Designing a nanobody against an acyl carrier protein

The target is an acyl carrier protein from Myxococcaceae: MKTSRVTETLLISLHALGHAPGSVSLITHLQDELGIDSIETVELAATVCGRLGLPPHLAPDVRNVHTVAELAARIEPLLARDSHLAVAAGSP

The starting binder is a nanobody of 122 residues: QVQLVESGGGSVQAGGSLRLSCAASGSISSIYYAGWYRQAPGKQRELVAAITSDGSTDYADFVKGRFTISRDNAKNTVYLQMNSLKPEDTAVYYCKALDLIRVLRGEGGRYWGQGTQVTVSS

Co-folded model of the target and the binder:
Amino acid sequence: MKTSRVTETLLISLHALGHAPGSVSLITHLQDELGIDSIETVELAATVCGRLGLPPHLAPDVRNVHTVAELAARIEPLLARDSHLAVAAGSP
Amino acid sequence: QVQLVESGGGSVQAGGSLRLSCAASGSISSIYYAGWYRQAPGKQRELVAAITSDGSTDYADFVKGRFTISRDNAKNTVYLQMNSLKPEDTAVYYCKALDLIRVLRGEGGRYWGQGTQVTVSS
């Protein structure tokens, strides 16, 4: 259906890790289905944020994230905040 | 460059204990996540334990309370206390650390040690 910029970037990043697009959906479990552990989840989130051009200080908390959709949901607000922060924020 | 140096591996009898250390050498702005992985011959590398900068821990199910991860932030060192060792724990143990700021900037920030052998005899 409608795929957000975050979700698209996350799926591309998962594909680069060897997870075929046809085998991954929003309800796919990162650890149980893809073998992506908690450190790798943090690494994946940071990679996605970097690819989206997000500032280094906005790293998401991904503890207790289990699915692709949940990971995307932790990153989505950072795009909204970054757009807001880019308009309102001062120097780093 | 940052390097991780593991120590504390070796051979031990089943039921014994070992303490692994992983010291970061070099300049790291922040280590947010660090942990230990292991890889037995013919198997995939698997997470054993992880610890965040605020001290929160995560353990693989097979650990079952036998191992304890800890960190000394002043020394940029992570420890794995391994008790009640079993022959199934025989593997090369690797330390991994993330400098999350560097990862976000596309400047690396993913560090692995060279590994230390743990051998548990029955």
């Amino acid at each position: 259906m409608k795929t957000s910029r975050v979700t698209e970037t996350l799926l591309i990043s998962l594909h680069a890790l060897g997870h075929a697009p046809g085998s991954v959906s929003l309800i796919t479990h990162l650890q149980d289905e893809l073998g992506i552990d908690s450190i790798e989840t943090v690494e994946l989130a940071a990679t996605v944020c970097g690819r989206l051009g997000l500032p280094p200080h906005l790293a998401p908390d991904v503890r207790n994230v289990h699915t692709v959709a949940e990971l995307a949901a932790r990153i989505e607000p950072l795009l909204a905040r970054d757009s807001h922060l880019a308009v309102a924020a001062g120097s780093p | 460059q940052v390097q991780l140096v593991e120590s504390g591996g070796g051979s031990v009898q089943a039921g014994g204990s070992l303490r692994l250390s992983c010291a970061a050498s070099g300049s790291i702005s922040s280590i947010y996540y660090a942990g230990w992985y292991r890889q037995a011959p013919g198997k995939q590398r698997e997470l054993v334990a992880a610890i965040t900068s605020d001290g929160s821990t995560d353990y693989a199910d097979f650990v079952k309370g036998r191992f304890t991860i800890s960190r000394d932030n002043a020394k940029n060192t992570v420890y794995l206390q391994m008790n009640s060792l079993k022959p199934e724990d025989t593997a090369v143990y690797y330390c991994k650390a993330l400098d999350l700021i560097r990862v976000l900037r596309g400047e690396g920030g993913r560090y692995w040690g060279q590994g230390t052998q743990v051998t548990v005899s029955s």

The site comprises the target's helical residues S38, I39, E40, V42, E43, A46, T47, C49 and G50, and its loop residues D37, L54, P55, P56, A59 and R63. Numbering is sequential along each chain and follows no antibody scheme. All structures and binding effects here are predicted, not measured. Each variant is made from the current lead, the best design so far, and compared with it.

We begin with L98N in the binder's CDR3, where leucine rests against target I39 and E43. Predicted affinity is lower than the starting design's. The variant has no reliable pose, but a polar amide is plausibly a poor partner for the hydrocarbon of I39.

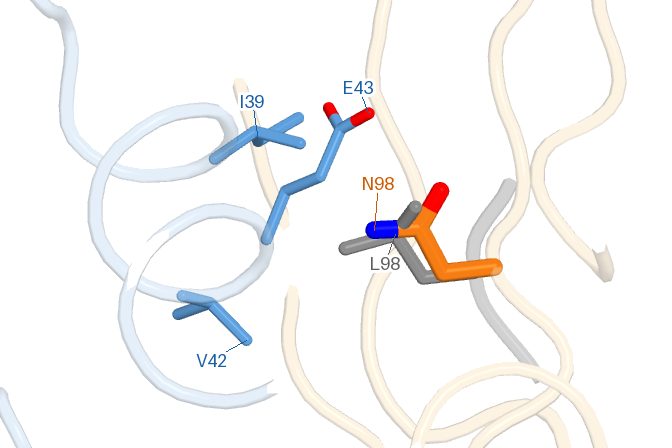
L98N overlaid on the earlier pose near target I39, V42 and E43, with the old side chain gray, the new one orange and target residues blue. The close-ups each come from a single predicted structure, whose polar contacts are dashed; a bond that most other predictions lack is treated as absent in the text.

Next, G35F is paired with L104T. The binder's G35, in CDR1, grazes target I39, while its L104, in CDR3, lies against A46, C49 and P56. With both replacements, the current lead is expected to remain the better binder. The variant's placement is uncertain, and either added bulk at 35 or lost nonpolar surface at 104 could be responsible.

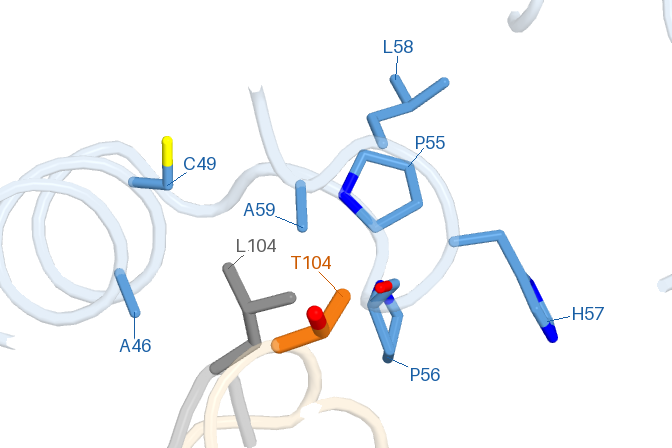
L104T overlaid on the earlier pose near target A46, C49 and P55 through A59.

G35Y changes only that glycine beside target I39. This binder is predicted to underperform the current lead. No dependable complex emerges, perhaps because a ring cannot fit where glycine has just a hydrogen.

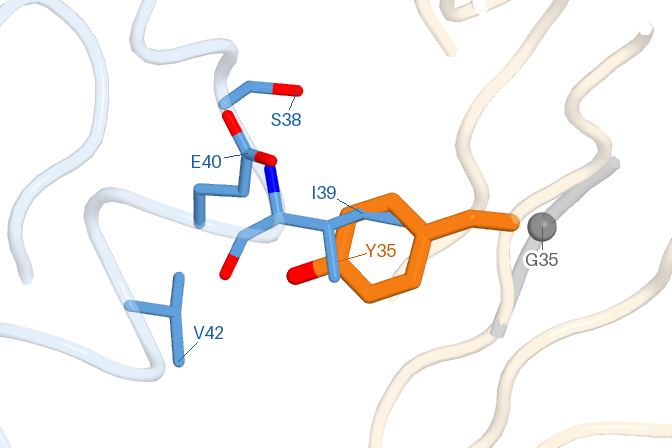
G35Y overlaid on the earlier pose near target S38, I39, E40 and V42.

L98Y returns to the leucine touching target I39 and E43. It would seem to leave predicted affinity lower. The pose is unresolved, though a broad, rigid ring may suit this space less well than a compact aliphatic group.

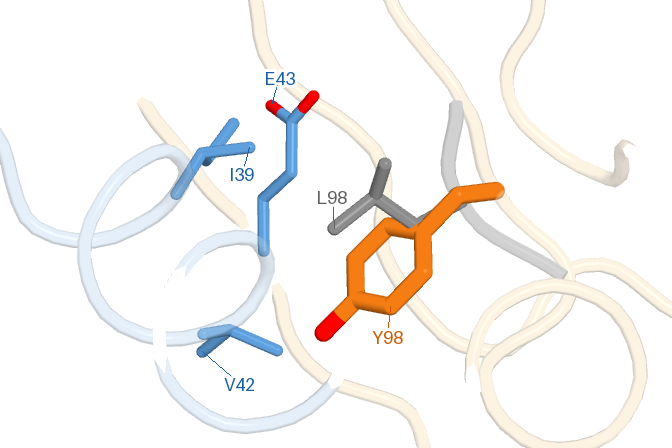
L98Y overlaid on the earlier pose near target I39, V42 and E43.

V103G removes a CDR3 side chain that lightly brushes target E43, A46 and T47. It produces a loss in modelled binding, with no trustworthy pose. Such light contacts explain little, but glycine may also loosen the loop.

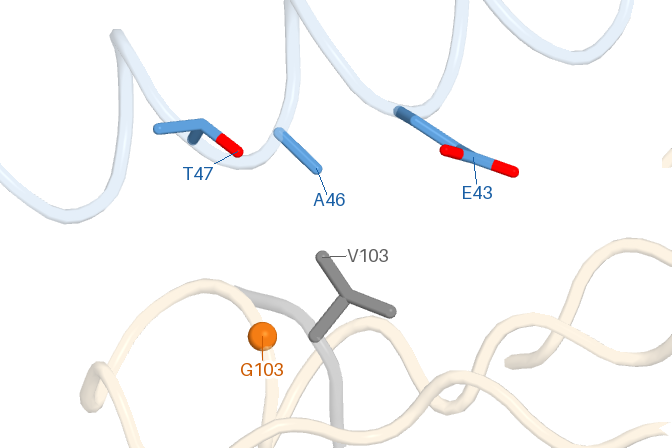
V103G with target E43, A46 and T47.

R110Y replaces a CDR3 arginine that lies along target E43, forms a salt bridge with it and hydrogen-bonds to T47. Computed affinity falls below the current lead's. The new contacts are uncertain, but neutral tyrosine cannot supply a salt bridge, which is a likely cost.

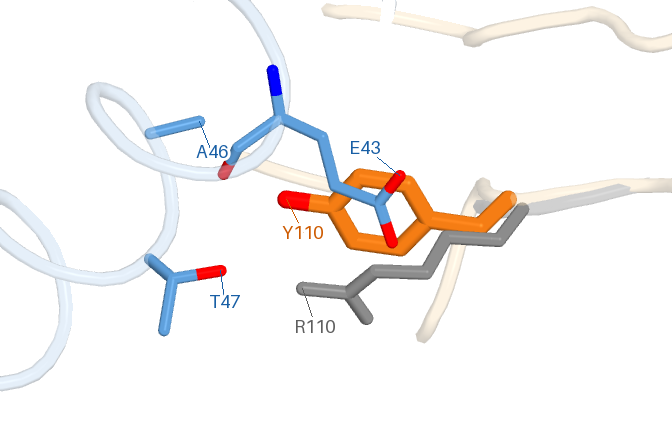
R110Y overlaid on the earlier pose near target E43, A46 and T47.

Y33M exchanges a CDR1 tyrosine that sits against target V42. With this replacement, the current lead is predicted to be outperformed. Methionine keeps V42 and also reaches I39, probably because its flexible, nonpolar chain can follow the surface of both. Y33M is carried forward.

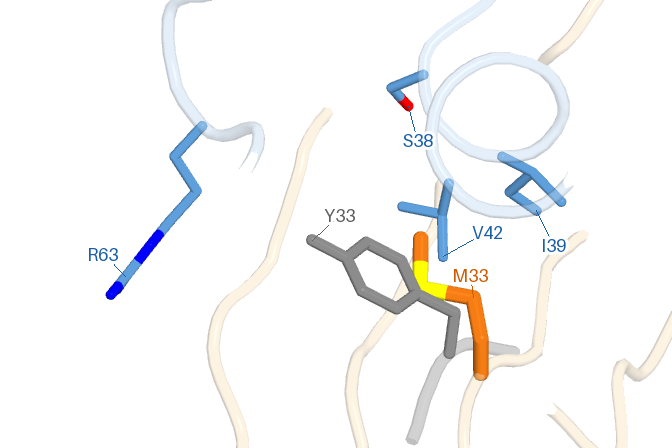
Y33M with target S38, I39, V42 and R63.

G35L comes together with R105P in CDR3. The glycine has only glancing contact with target I39, as does the arginine with P56. The binder is predicted to fall far short of the current lead and cannot be placed reliably. Leucine may crowd the interface and proline may distort the loop, but this pair cannot separate the two effects.

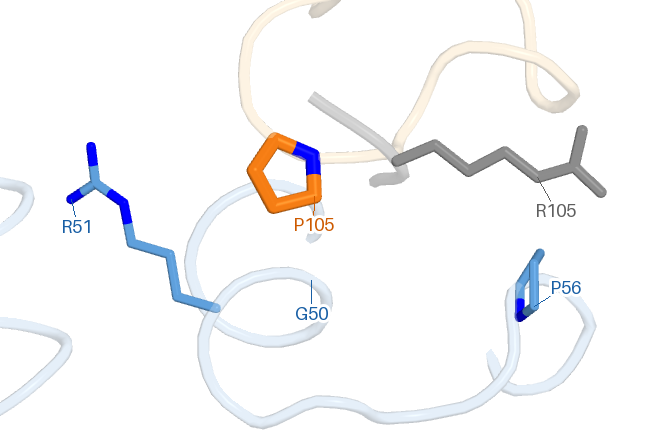
R105P overlaid on the earlier pose near target G50, R51 and P56.

L104M alters a leucine that, in the current lead, contacts target C49, G50, P55 and P56. Affinity appears higher in the prediction. Methionine retains C49 and P56 and trades the other two for A46 and L54. Its longer, unbranched chain may settle better into this nonpolar patch where helix meets loop. L104M joins Y33M in the current lead.

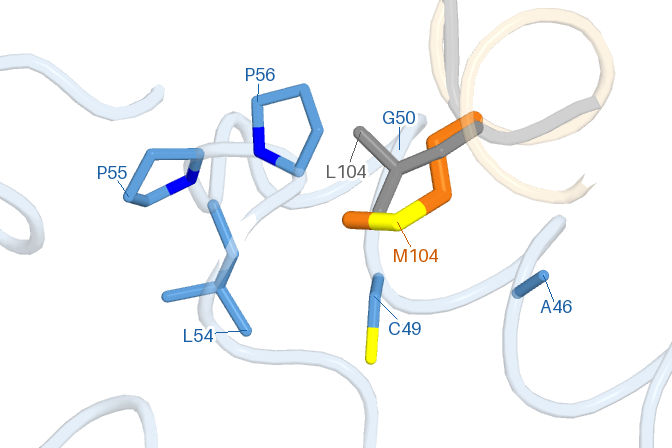
L104M with target A46, C49, G50, L54, P55 and P56.

S56N changes a CDR2 serine that now only skims target R63. It produces essentially no net change in predicted binding. Asparagine is just as loosely engaged with R63, so one small polar group seems to serve as well as the other. Serine stays.

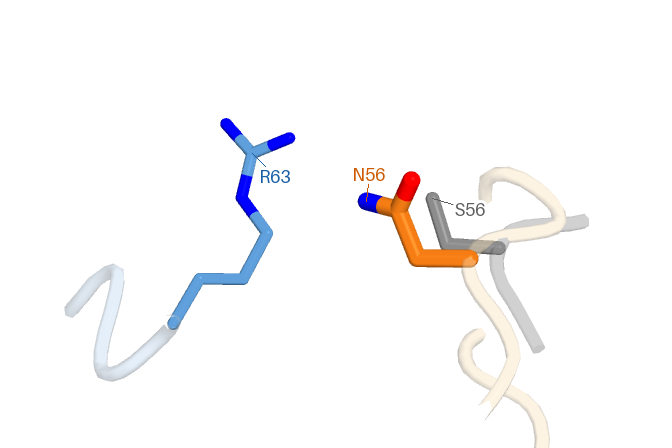
S56N with target R63.

Y32N and L98F are introduced together. The CDR1 tyrosine leans on target V42, and the leucine now touches I39, V42 and E43. Predicted affinity is far lower. Phenylalanine keeps all three of leucine's partners, whereas asparagine makes no lasting target contact. Uncovering V42 may be costly, although both replacements could contribute.

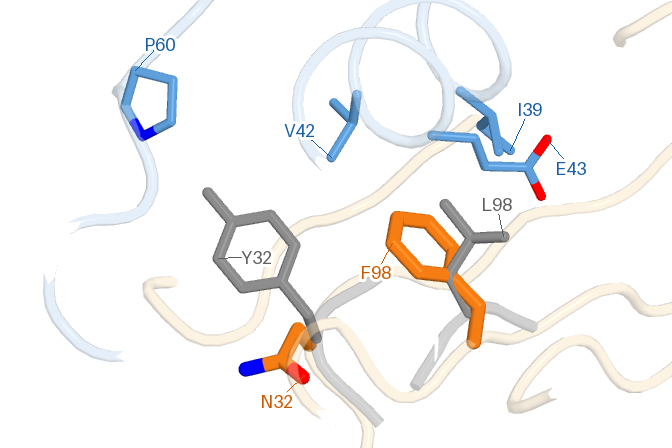
Y32N and L98F with target I39, V42, E43 and P60.

G35L now appears alone, at the glycine bordering target I39. The current lead is expected to be much the better binder, and the variant has no credible pose. Leucine thus suffices for a large predicted loss without R105P. Since aliphatic and aromatic groups both fare poorly here, lack of room is the likely cause.

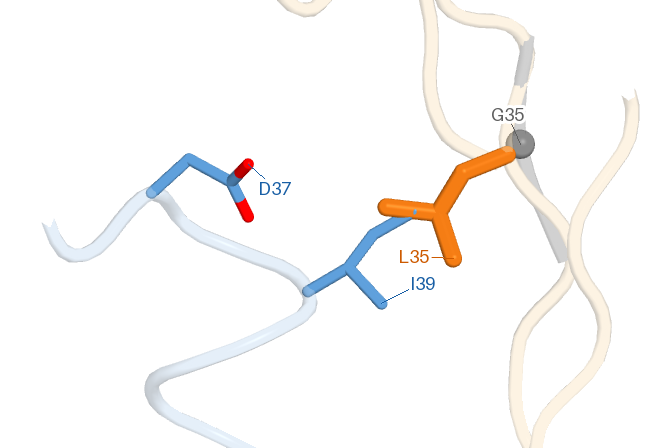
G35L overlaid on the earlier pose near target D37 and I39.

R110Y is tried again, now alongside M33 and M104, with the arginine still bonded to target E43 and T47. This binder underperforms the current lead by a wide computed margin. Tyrosine still rests on E43, but the salt bridge and the hydrogen bond to T47 are gone. Packing alone seems insufficient at this polar spot.

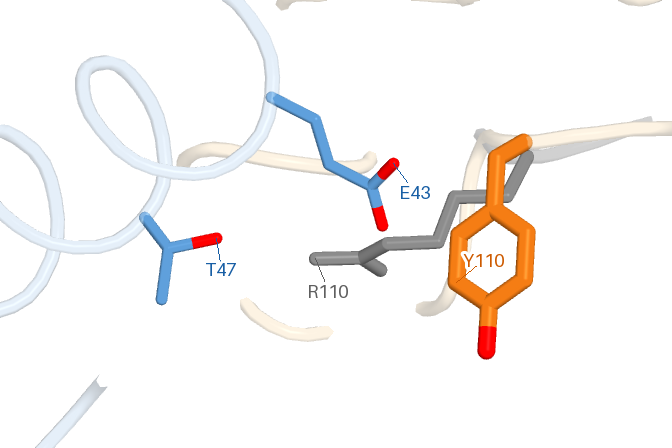
R110Y with target E43 and T47.

G35E puts an acidic side chain in place of the glycine next to target I39. It would seem to leave predicted affinity far lower, again without a settled pose. Crowding fits this result too, and burying a charge beside I39 could add to the penalty.

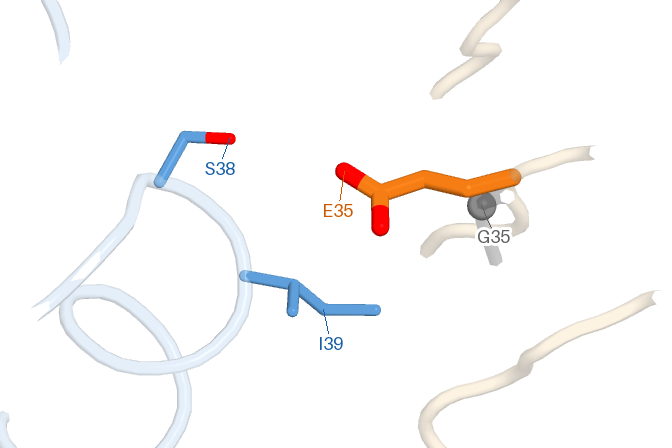
G35E with target S38 and I39.

A50R is combined with R110N. The CDR2 alanine touches target I39, and the arginine engages E43 and T47. Together they leave modelled binding about level. The binder's R50 contacts I39 and S38 and hydrogen-bonds to S38, while the binder's D58 loses its own bond to that serine. N110 touches and hydrogen-bonds to E43, but has neither the salt bridge nor the T47 bond. Gains may offset losses, or a neutral hydrogen bond to E43 may be enough. Neither replacement is kept.

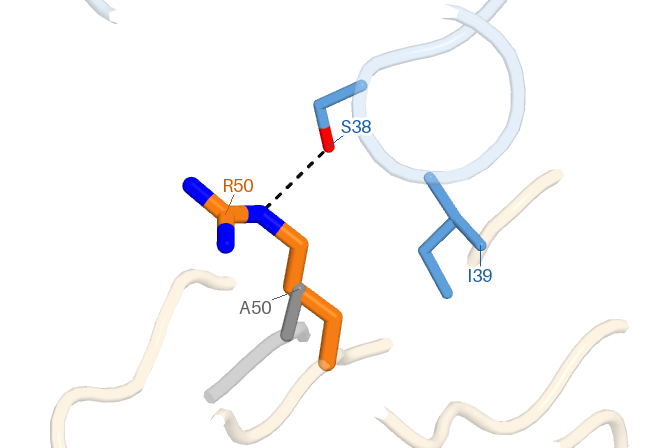
A50R with target S38 and I39.

L98F on its own replaces the leucine against target I39, V42 and E43. Predicted affinity is lower. The ring has the same partners, so contacts do not explain the drop, though poor shape would fit the tyrosine result too. The larger loss when Y32N accompanies it on the same lead suggests that the binder's Y32 makes its own contribution.

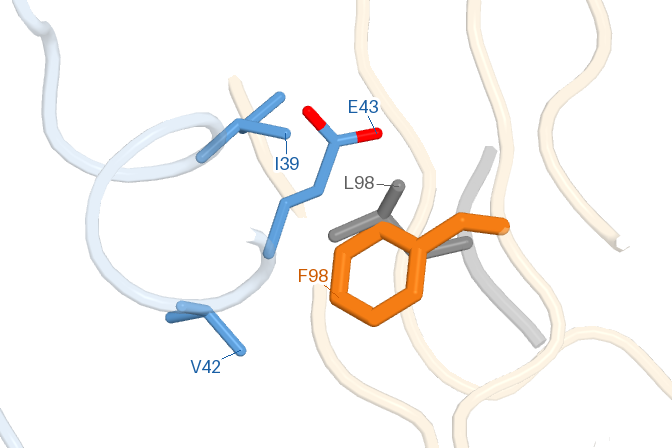
L98F with target I39, V42 and E43.

L98I is paired with V103I. The leucine meets target I39, V42 and E43, and the valine now rests on A46. With both replacements, the current lead is predicted to be outperformed. I98 keeps the same partners, while I103 holds A46 and adds E43. Different branching at 98 or the extra carbon at 103 may tighten the fit against the helix, but neither is tested alone. Both are carried forward.

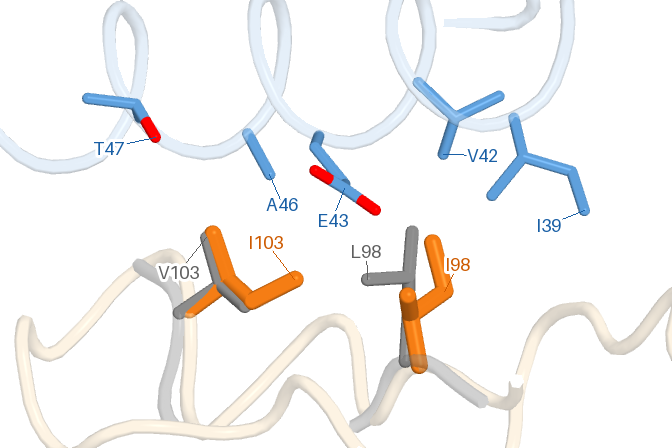
L98I and V103I with target I39, V42, E43, A46 and T47.

The best design overall carries Y33M, L98I, V103I and L104M. Its interface is modelled with confidence, and it is predicted to bind far better than the starting design.

Its sequence is: QVQLVESGGGSVQAGGSLRLSCAASGSISSIYMAGWYRQAPGKQRELVAAITSDGSTDYADFVKGRFTISRDNAKNTVYLQMNSLKPEDTAVYYCKAIDLIRIMRGEGGRYWGQGTQVTVSS

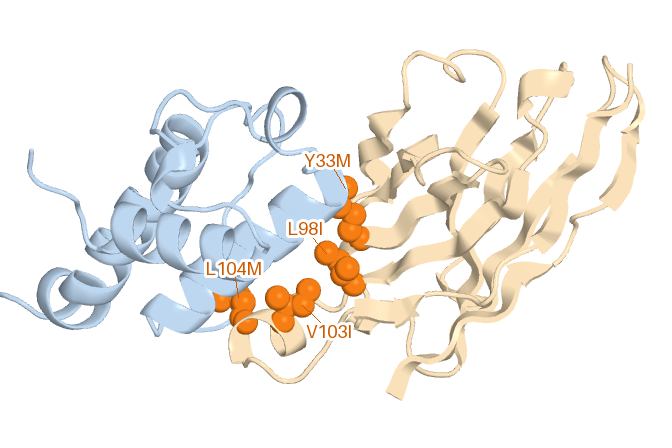
The final complex, with the target pale blue, the binder pale orange and side chains that differ from the start as orange spheres.

For this target, the predictions favor close nonpolar packing along the helix. Target I39 and V42 suit flexible methionine at binder position 33 and a branched aliphatic residue at 98, with Y32 also covering V42. Farther along, isoleucine at 103 lies against target E43 and A46, and methionine at 104 against A46, C49 and P56.

Around this patch, the modelled interface relies on polar partners. The binder's K96 and R110 form salt bridges with target E43, and R110 also bonds to T47. Binder Y37 bonds to target D37, binder D58 to S38, and binder D54 and S56 to R63, although asparagine is tolerated at 56. Several of these positions are never varied, so their support is structural only.

The predictions favor keeping glycine at binder position 35, where every larger residue tried accompanies a loss. They also argue against asparagine or aromatic rings at 98, glycine at 103, tyrosine at 110 and probably asparagine at 32.